Nanobody recognition of a DUF2922 protein from Peptostreptococcus

A phenylalanine, set in a loop between a valine and an arginine, is the only aromatic residue at this site on the DUF2922 domain-containing protein from Peptostreptococcus. The site also takes in a largely aliphatic helix face, strand residues and a loop rich in proline and glycine. All structures and binding effects here are predictions from computer-generated interfaces, not measurements.

Target sequence: MEVRKTIAMRFKKDDGKTFNLSVRNPGPGVNEEAIKKVMDMVIEKNVFRIKGHGLIKALDAKIVETNTETYDLVL

Starting nanobody (VHH): QVQLQESGGGLVQAGGSLTLSCAVSGLVFFPQSMGWFRQAPGKEREFVAAINRDGGSTYYTDSVKGRFTISRDNAKNTVFLQMNSLKPEDTAVYYCAATVFDFEDPSDFRDYVLYWGQGTQVTVSS

Both chains are numbered sequentially, without an antibody numbering scheme. Each round alters the parent sequence, the best design so far. At first this is the starting nanobody, which has no reliable modelled position on the target.

Round 1. With S107A+Y112Q, both in CDR3, the binder is predicted to bind about as well as the parent sequence. Q112 rests against target F48, while A107 makes no lasting contact. The parent offers no dependable interface for comparison, and neither change is kept.

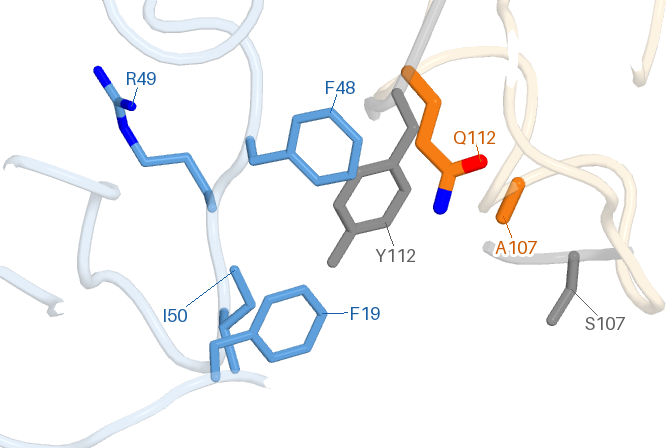
Y112Q and S107A near target F19, F48, R49 and I50, with old side chains gray, new ones orange and target residues blue. Throughout, dashed lines are the polar contacts of just the one model drawn; the text follows the consensus of the predictions, so the two can differ.

Round 2. Predicted binding under Q32Y+F103V+Y112W is impaired. The changes add an aromatic ring to CDR1, remove one from CDR3 and enlarge another. Neither variant nor parent settles on the target, so contacts cannot explain the decline, and the starting sequence stays.

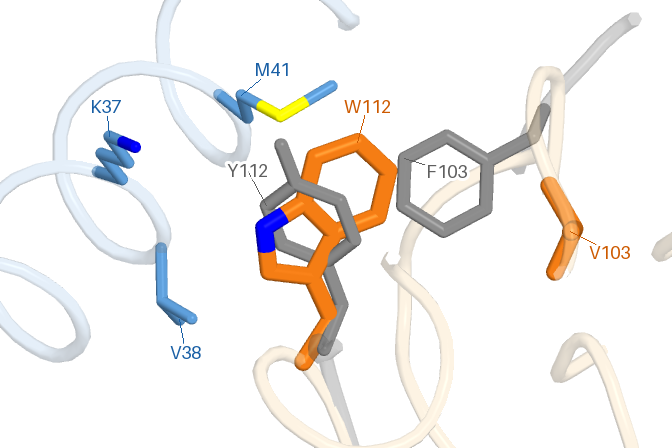
Y112W and F103V near target K37, V38 and M41, with the old binder laid onto the new pose.

Round 3. The effect of R53S+D111R is a large gain in modelled target engagement, and this becomes the parent sequence. The binder now has a defined position, although S53 in CDR2 makes no stable contact and R111 in CDR3 only grazes target V47. The changed residues' own contacts thus explain little. In the new arrangement, binder F30 lies on a hydrophobic patch formed by target I7, V30, A34, I35 and V38.

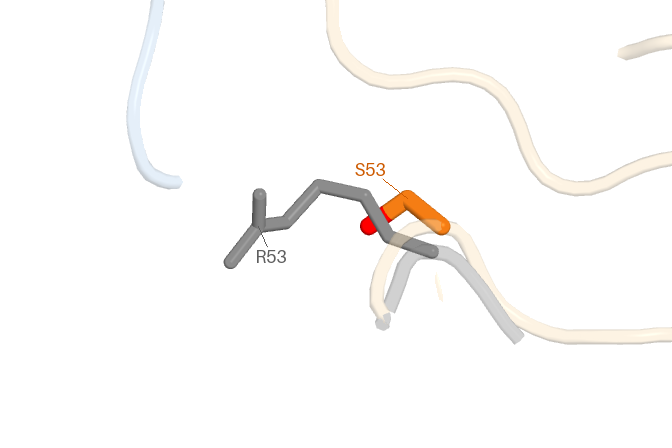
R53S, with the old binder laid onto the new pose and no target residue near enough to draw.

Round 4. The binder bearing P31T+R111K+Y115L falls far short of the parent sequence in the prediction. In the parent, binder P31 leans on target V23, R111 brushes target V47 and Y115 covers target M41; the variant cannot be placed reliably. Losing proline may loosen CDR1, and leucine offers methionine less surface than a ring does, but these effects cannot be separated.

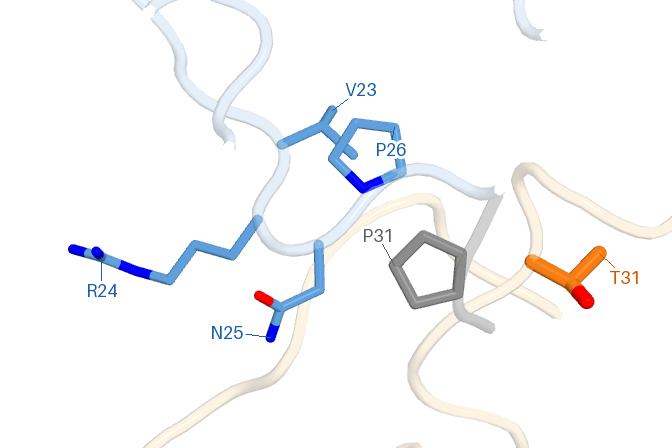
P31T near target V23, R24, N25 and P26, with the variant laid onto the earlier design's pose.

Round 5. As for F29Y+Y112F, computed binding gets much worse. Binder F29 had packed against target P28, G29 and V30, with a backbone hydrogen bond to target G27, while Y112 lay on target V47 and F48. Adding a hydroxyl to one ring and removing it from the other leaves no dependable complex. Even conservative changes can evidently unsettle this interface.

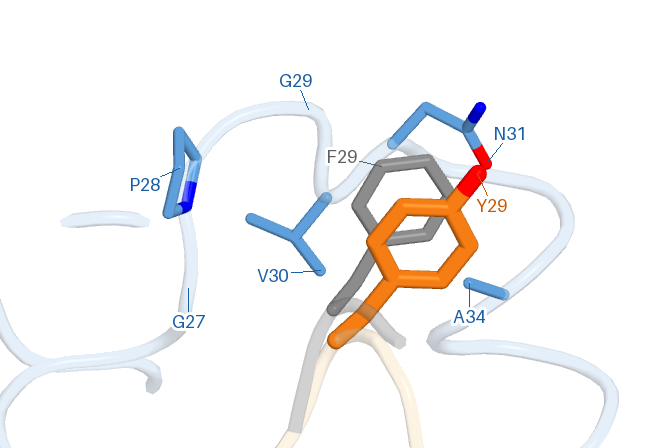
F29Y beside target G27, P28, G29, V30, N31 and A34.

Round 6. V28P+R111E+Y112L leaves predicted binding level with the parent sequence, which is retained. The binder shifts, and its new P28 meets target V38 where valine had no regular partner. L112 contacts target F48 and I50 in place of V47 and F48, and E111 skims target residues 48 to 51. Binder F29 gains target I7, V23 and P26 but loses its backbone hydrogen bond and target G29, while binder F30 leaves target I7. Gains and losses appear to cancel.

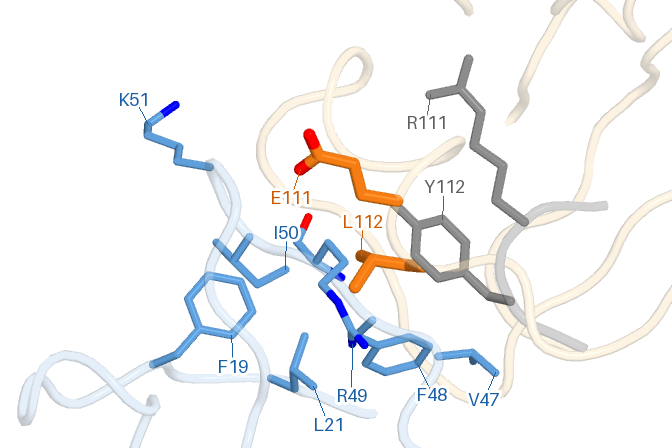
Y112L and R111E near target V47, F48, R49, I50 and K51.

Round 7. If P31D+Y115S is made, the binder is expected to bind far worse. The parent's contacts with target V23 and M41 give way to an uncertain placement. Small polar side chains are plausibly poor partners for these greasy residues. As in round 4, however, both positions change together, so either could be responsible.

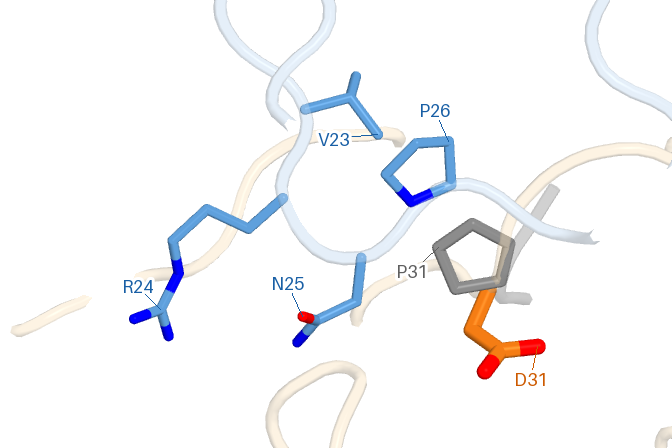
P31D beside target V23, R24, N25 and P26.

Round 8. Modelled binding under F29W+F30Y is severely impaired, and no trustworthy complex forms. In the parent, binder F29 lies along the target's proline and glycine loop, and binder F30 occupies the hydrophobic patch. A larger ring at the first position or a hydroxyl at the second may not fit that arrangement.

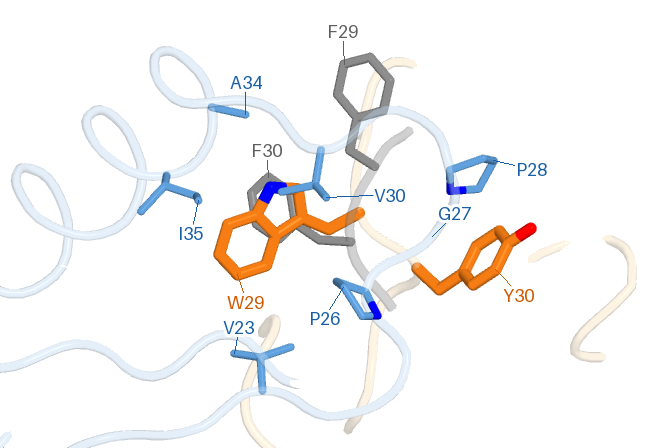
F29W and F30Y among target V23, P26, G27, P28, V30, A34 and I35.

Round 9. F30Y+Q32K improves computed engagement and is carried forward. The binder shifts so that Y30 lies along target N25, P26, G27 and P28, with a backbone hydrogen bond to P26. K32 hydrogen-bonds to the backbone of target R24 and N25, where glutamine had no consistent contact. Binder F29 gives up its bond to target G27 and takes over most of the hydrophobic patch. Binder V28 gains target G29, V30 and A34, while P31 leaves target V23. F30Y also featured in round 8, so its value seems to depend on its neighbours.

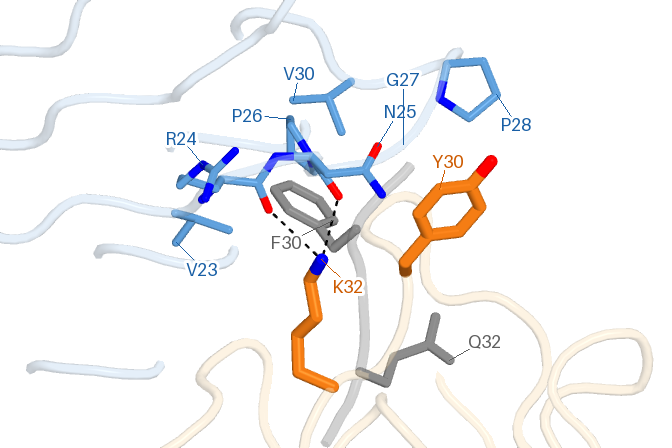
F30Y and Q32K along target V23, R24, N25, P26, G27, P28 and V30.

Round 10. The binder carrying F101Y+Y112R is predicted to underperform the parent sequence by a wide margin. F101 had nestled among target L21, V23, V42 and F48, and Y112 against target V47 and F48; the variant finds no secure position. Burying a hydroxyl among hydrocarbons may be costly, as may bringing another positive charge toward target R49.

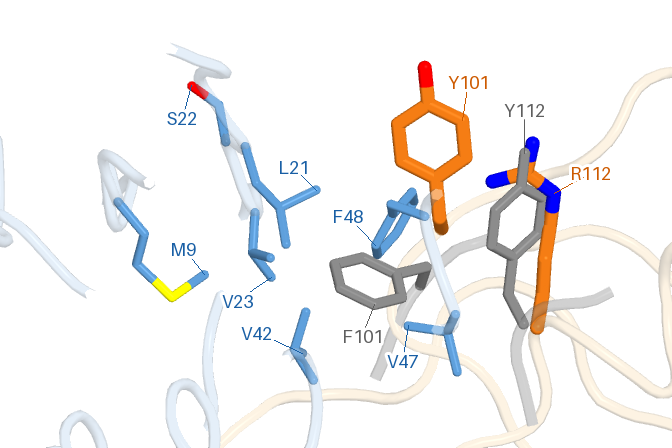
F101Y and Y112R near target M9, L21, V23, V42, V47 and F48.

Round 11. When it comes to V28T+Y30D+R111E, expected binding gets much worse and the binder's position becomes uncertain. Threonine adds polarity where binder V28 touched target G29, V30 and A34, and aspartate removes the ring that lay along target residues 25 to 28. R111 had only a glancing contact, and glutamate was tolerated there in round 6, which casts suspicion on the CDR1 changes.

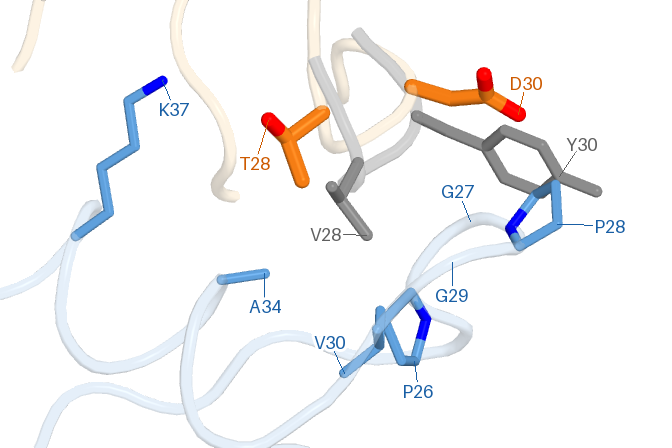
Y30D and V28T near target P26, G27, P28, G29, V30 and A34.

Round 12. F29S+L114I sends predicted binding sharply down, with no convincing complex. Binder F29 had filled the space among target V23, P26, V30, A34, I35 and V38, which serine is too small and polar to do. L114 had met target M41, V42, K45 and V47. Losing the ring is the likelier cause, although isoleucine's different branching may contribute.

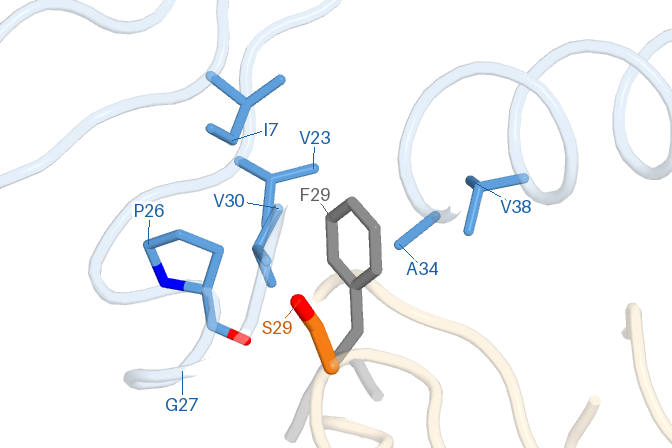
F29S among target I7, V23, P26, V30, A34 and V38, with the variant laid onto the earlier design's pose.

Round 13. With K32Q+V113E, the binder is expected to bind much less well, and it no longer docks reliably. Restoring glutamine removes the lysine that bonded to the backbone of target R24 and N25. Glutamate puts a charge where V113 lightly touched target K45 and V47, and the nearby target lysine evidently does not rescue the pair.

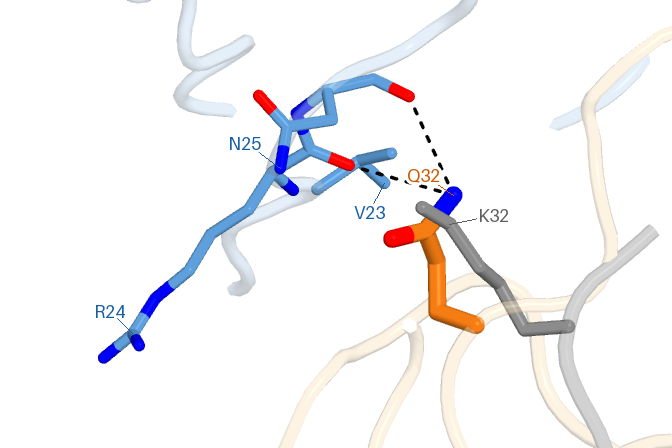
K32Q beside target V23, R24 and N25.

Round 14. Computed binding under F29W+S33A+Y112Q is improved, and all three changes enter the parent sequence. W29 keeps the phenylalanine's contacts, reaches target I7 and hydrogen-bonds to the backbone of target A34. Binder residue 33 stays out of contact, and Q112 keeps target V47 but releases F48. Binder V100, F101 and R111 gain target V38, V47 and N46, respectively, while binder V28 loses target A34 and L114 loses target V42 and V47. Tryptophan is the plausible contributor, though untested alone. Unlike in round 8, it replaces a ring already seated in the hydrophobic patch.

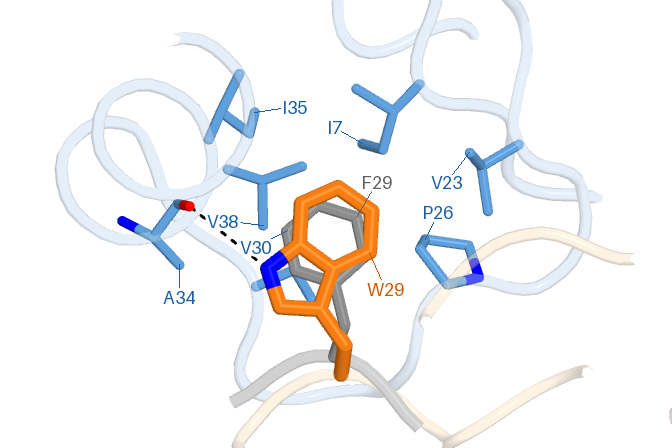
F29W among target I7, V23, P26, V30, A34, I35 and V38.

Round 15. Y30W+Q112I reduces modelled engagement relative to the parent sequence. W30 preserves the backbone bond to target P26 but loses target N25. I112 adds target F48 to its contact with V47, and binder V28 regains target A34. However, F101 loses target V47, and R111 loses target N46 and F48. The extra hydrophobic surface seems to come at the expense of neighbouring contacts.

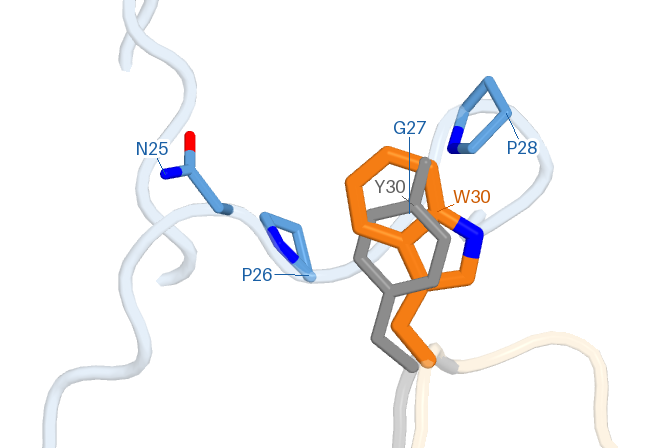
Y30W along target N25, P26, G27 and P28.

Round 16. The binder bearing K32N+R111D does far worse than the parent sequence in the prediction. N32 bonds to the backbone of target N25 but no longer to R24. R111 had stretched along target N46, V47, F48 and R49, despite sharing R49's charge, whereas D111 merely brushes V47 and F48. Binder F101 gains target M9, but it and Q112 lose target V47, and Y30 loses packing on target P26. Reach may matter more here than relief of charge repulsion.

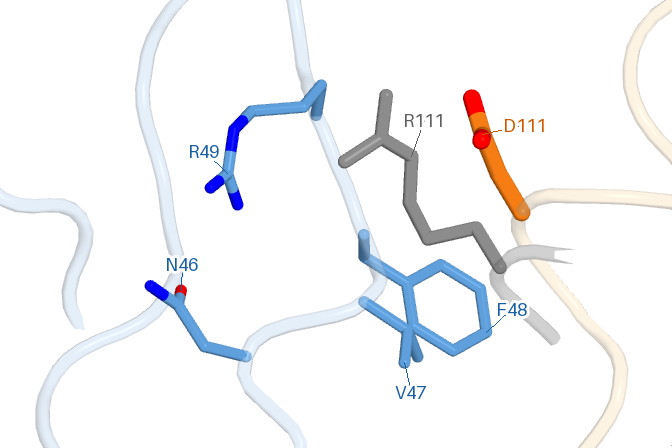
R111D beside target N46, V47, F48 and R49.

Round 17. For Y30G+K32E+Y115W, predicted binding drops steeply and no stable placement remains. Glycine removes the ring lying on the target loop, and glutamate cannot donate lysine's hydrogen bonds to backbone carbonyls. Tryptophan adds bulk where Y115 met target M41. Any of these could account for the loss.

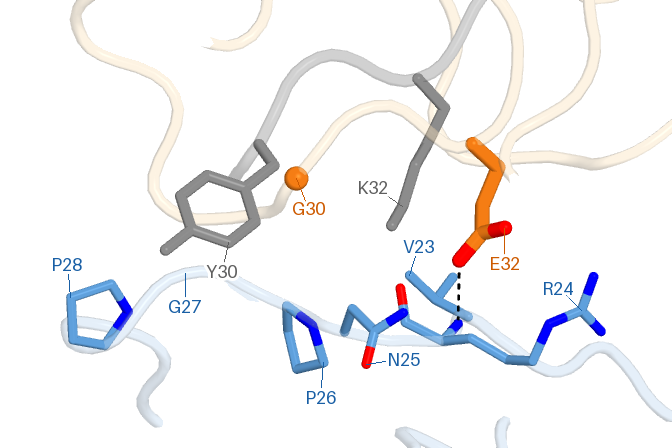
Y30G and K32E along target V23, R24, N25, P26, G27 and P28.

The best design overall comes from round 14 and differs from the start by F29W+F30Y+Q32K+S33A+R53S+D111R+Y112Q. It is predicted to bind far better than the start, through a confidently modelled interface.

Final sequence: QVQLQESGGGLVQAGGSLTLSCAVSGLVWYPKAMGWFRQAPGKEREFVAAINSDGGSTYYTDSVKGRFTISRDNAKNTVFLQMNSLKPEDTAVYYCAATVFDFEDPSDFRRQVLYWGQGTQVTVSS

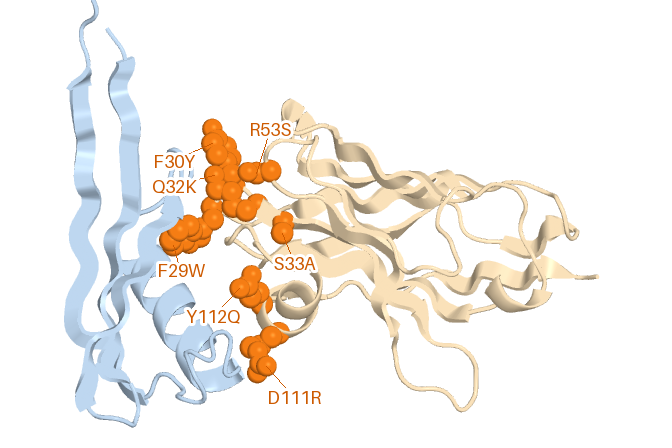
The final complex, with the target pale blue, the binder pale orange and side chains that differ from the start as orange spheres.

The predictions favor a binder that grips this target with CDR1 and CDR3, although grouped changes leave each position's share uncertain. In CDR1, they favor a large aromatic at position 29, with tryptophan filling the patch between target I7, V23 and the helix. Tyrosine at 30 lies along the target loop around P26, and lysine at 32 reaches the backbone of target R24 and N25. Valine at 28 covers target G29 and V30.

In CDR3, they favor phenylalanine at 101 against target L21, V23, V42, V47 and F48, valine at 100 on target V38, and leucine at 114 and tyrosine at 115 on target M41. A long side chain at 111, here arginine, follows target residues 46 to 49, while position 112 accepts glutamine beside target V47.

The predictions disfavor designs with small or acidic residues in place of the CDR1 rings, shorter side chains at 32, a hydroxyl on F101, or joint replacement of binder P31 and Y115. Extra bulk appears useful only where the binder's current position makes room for it.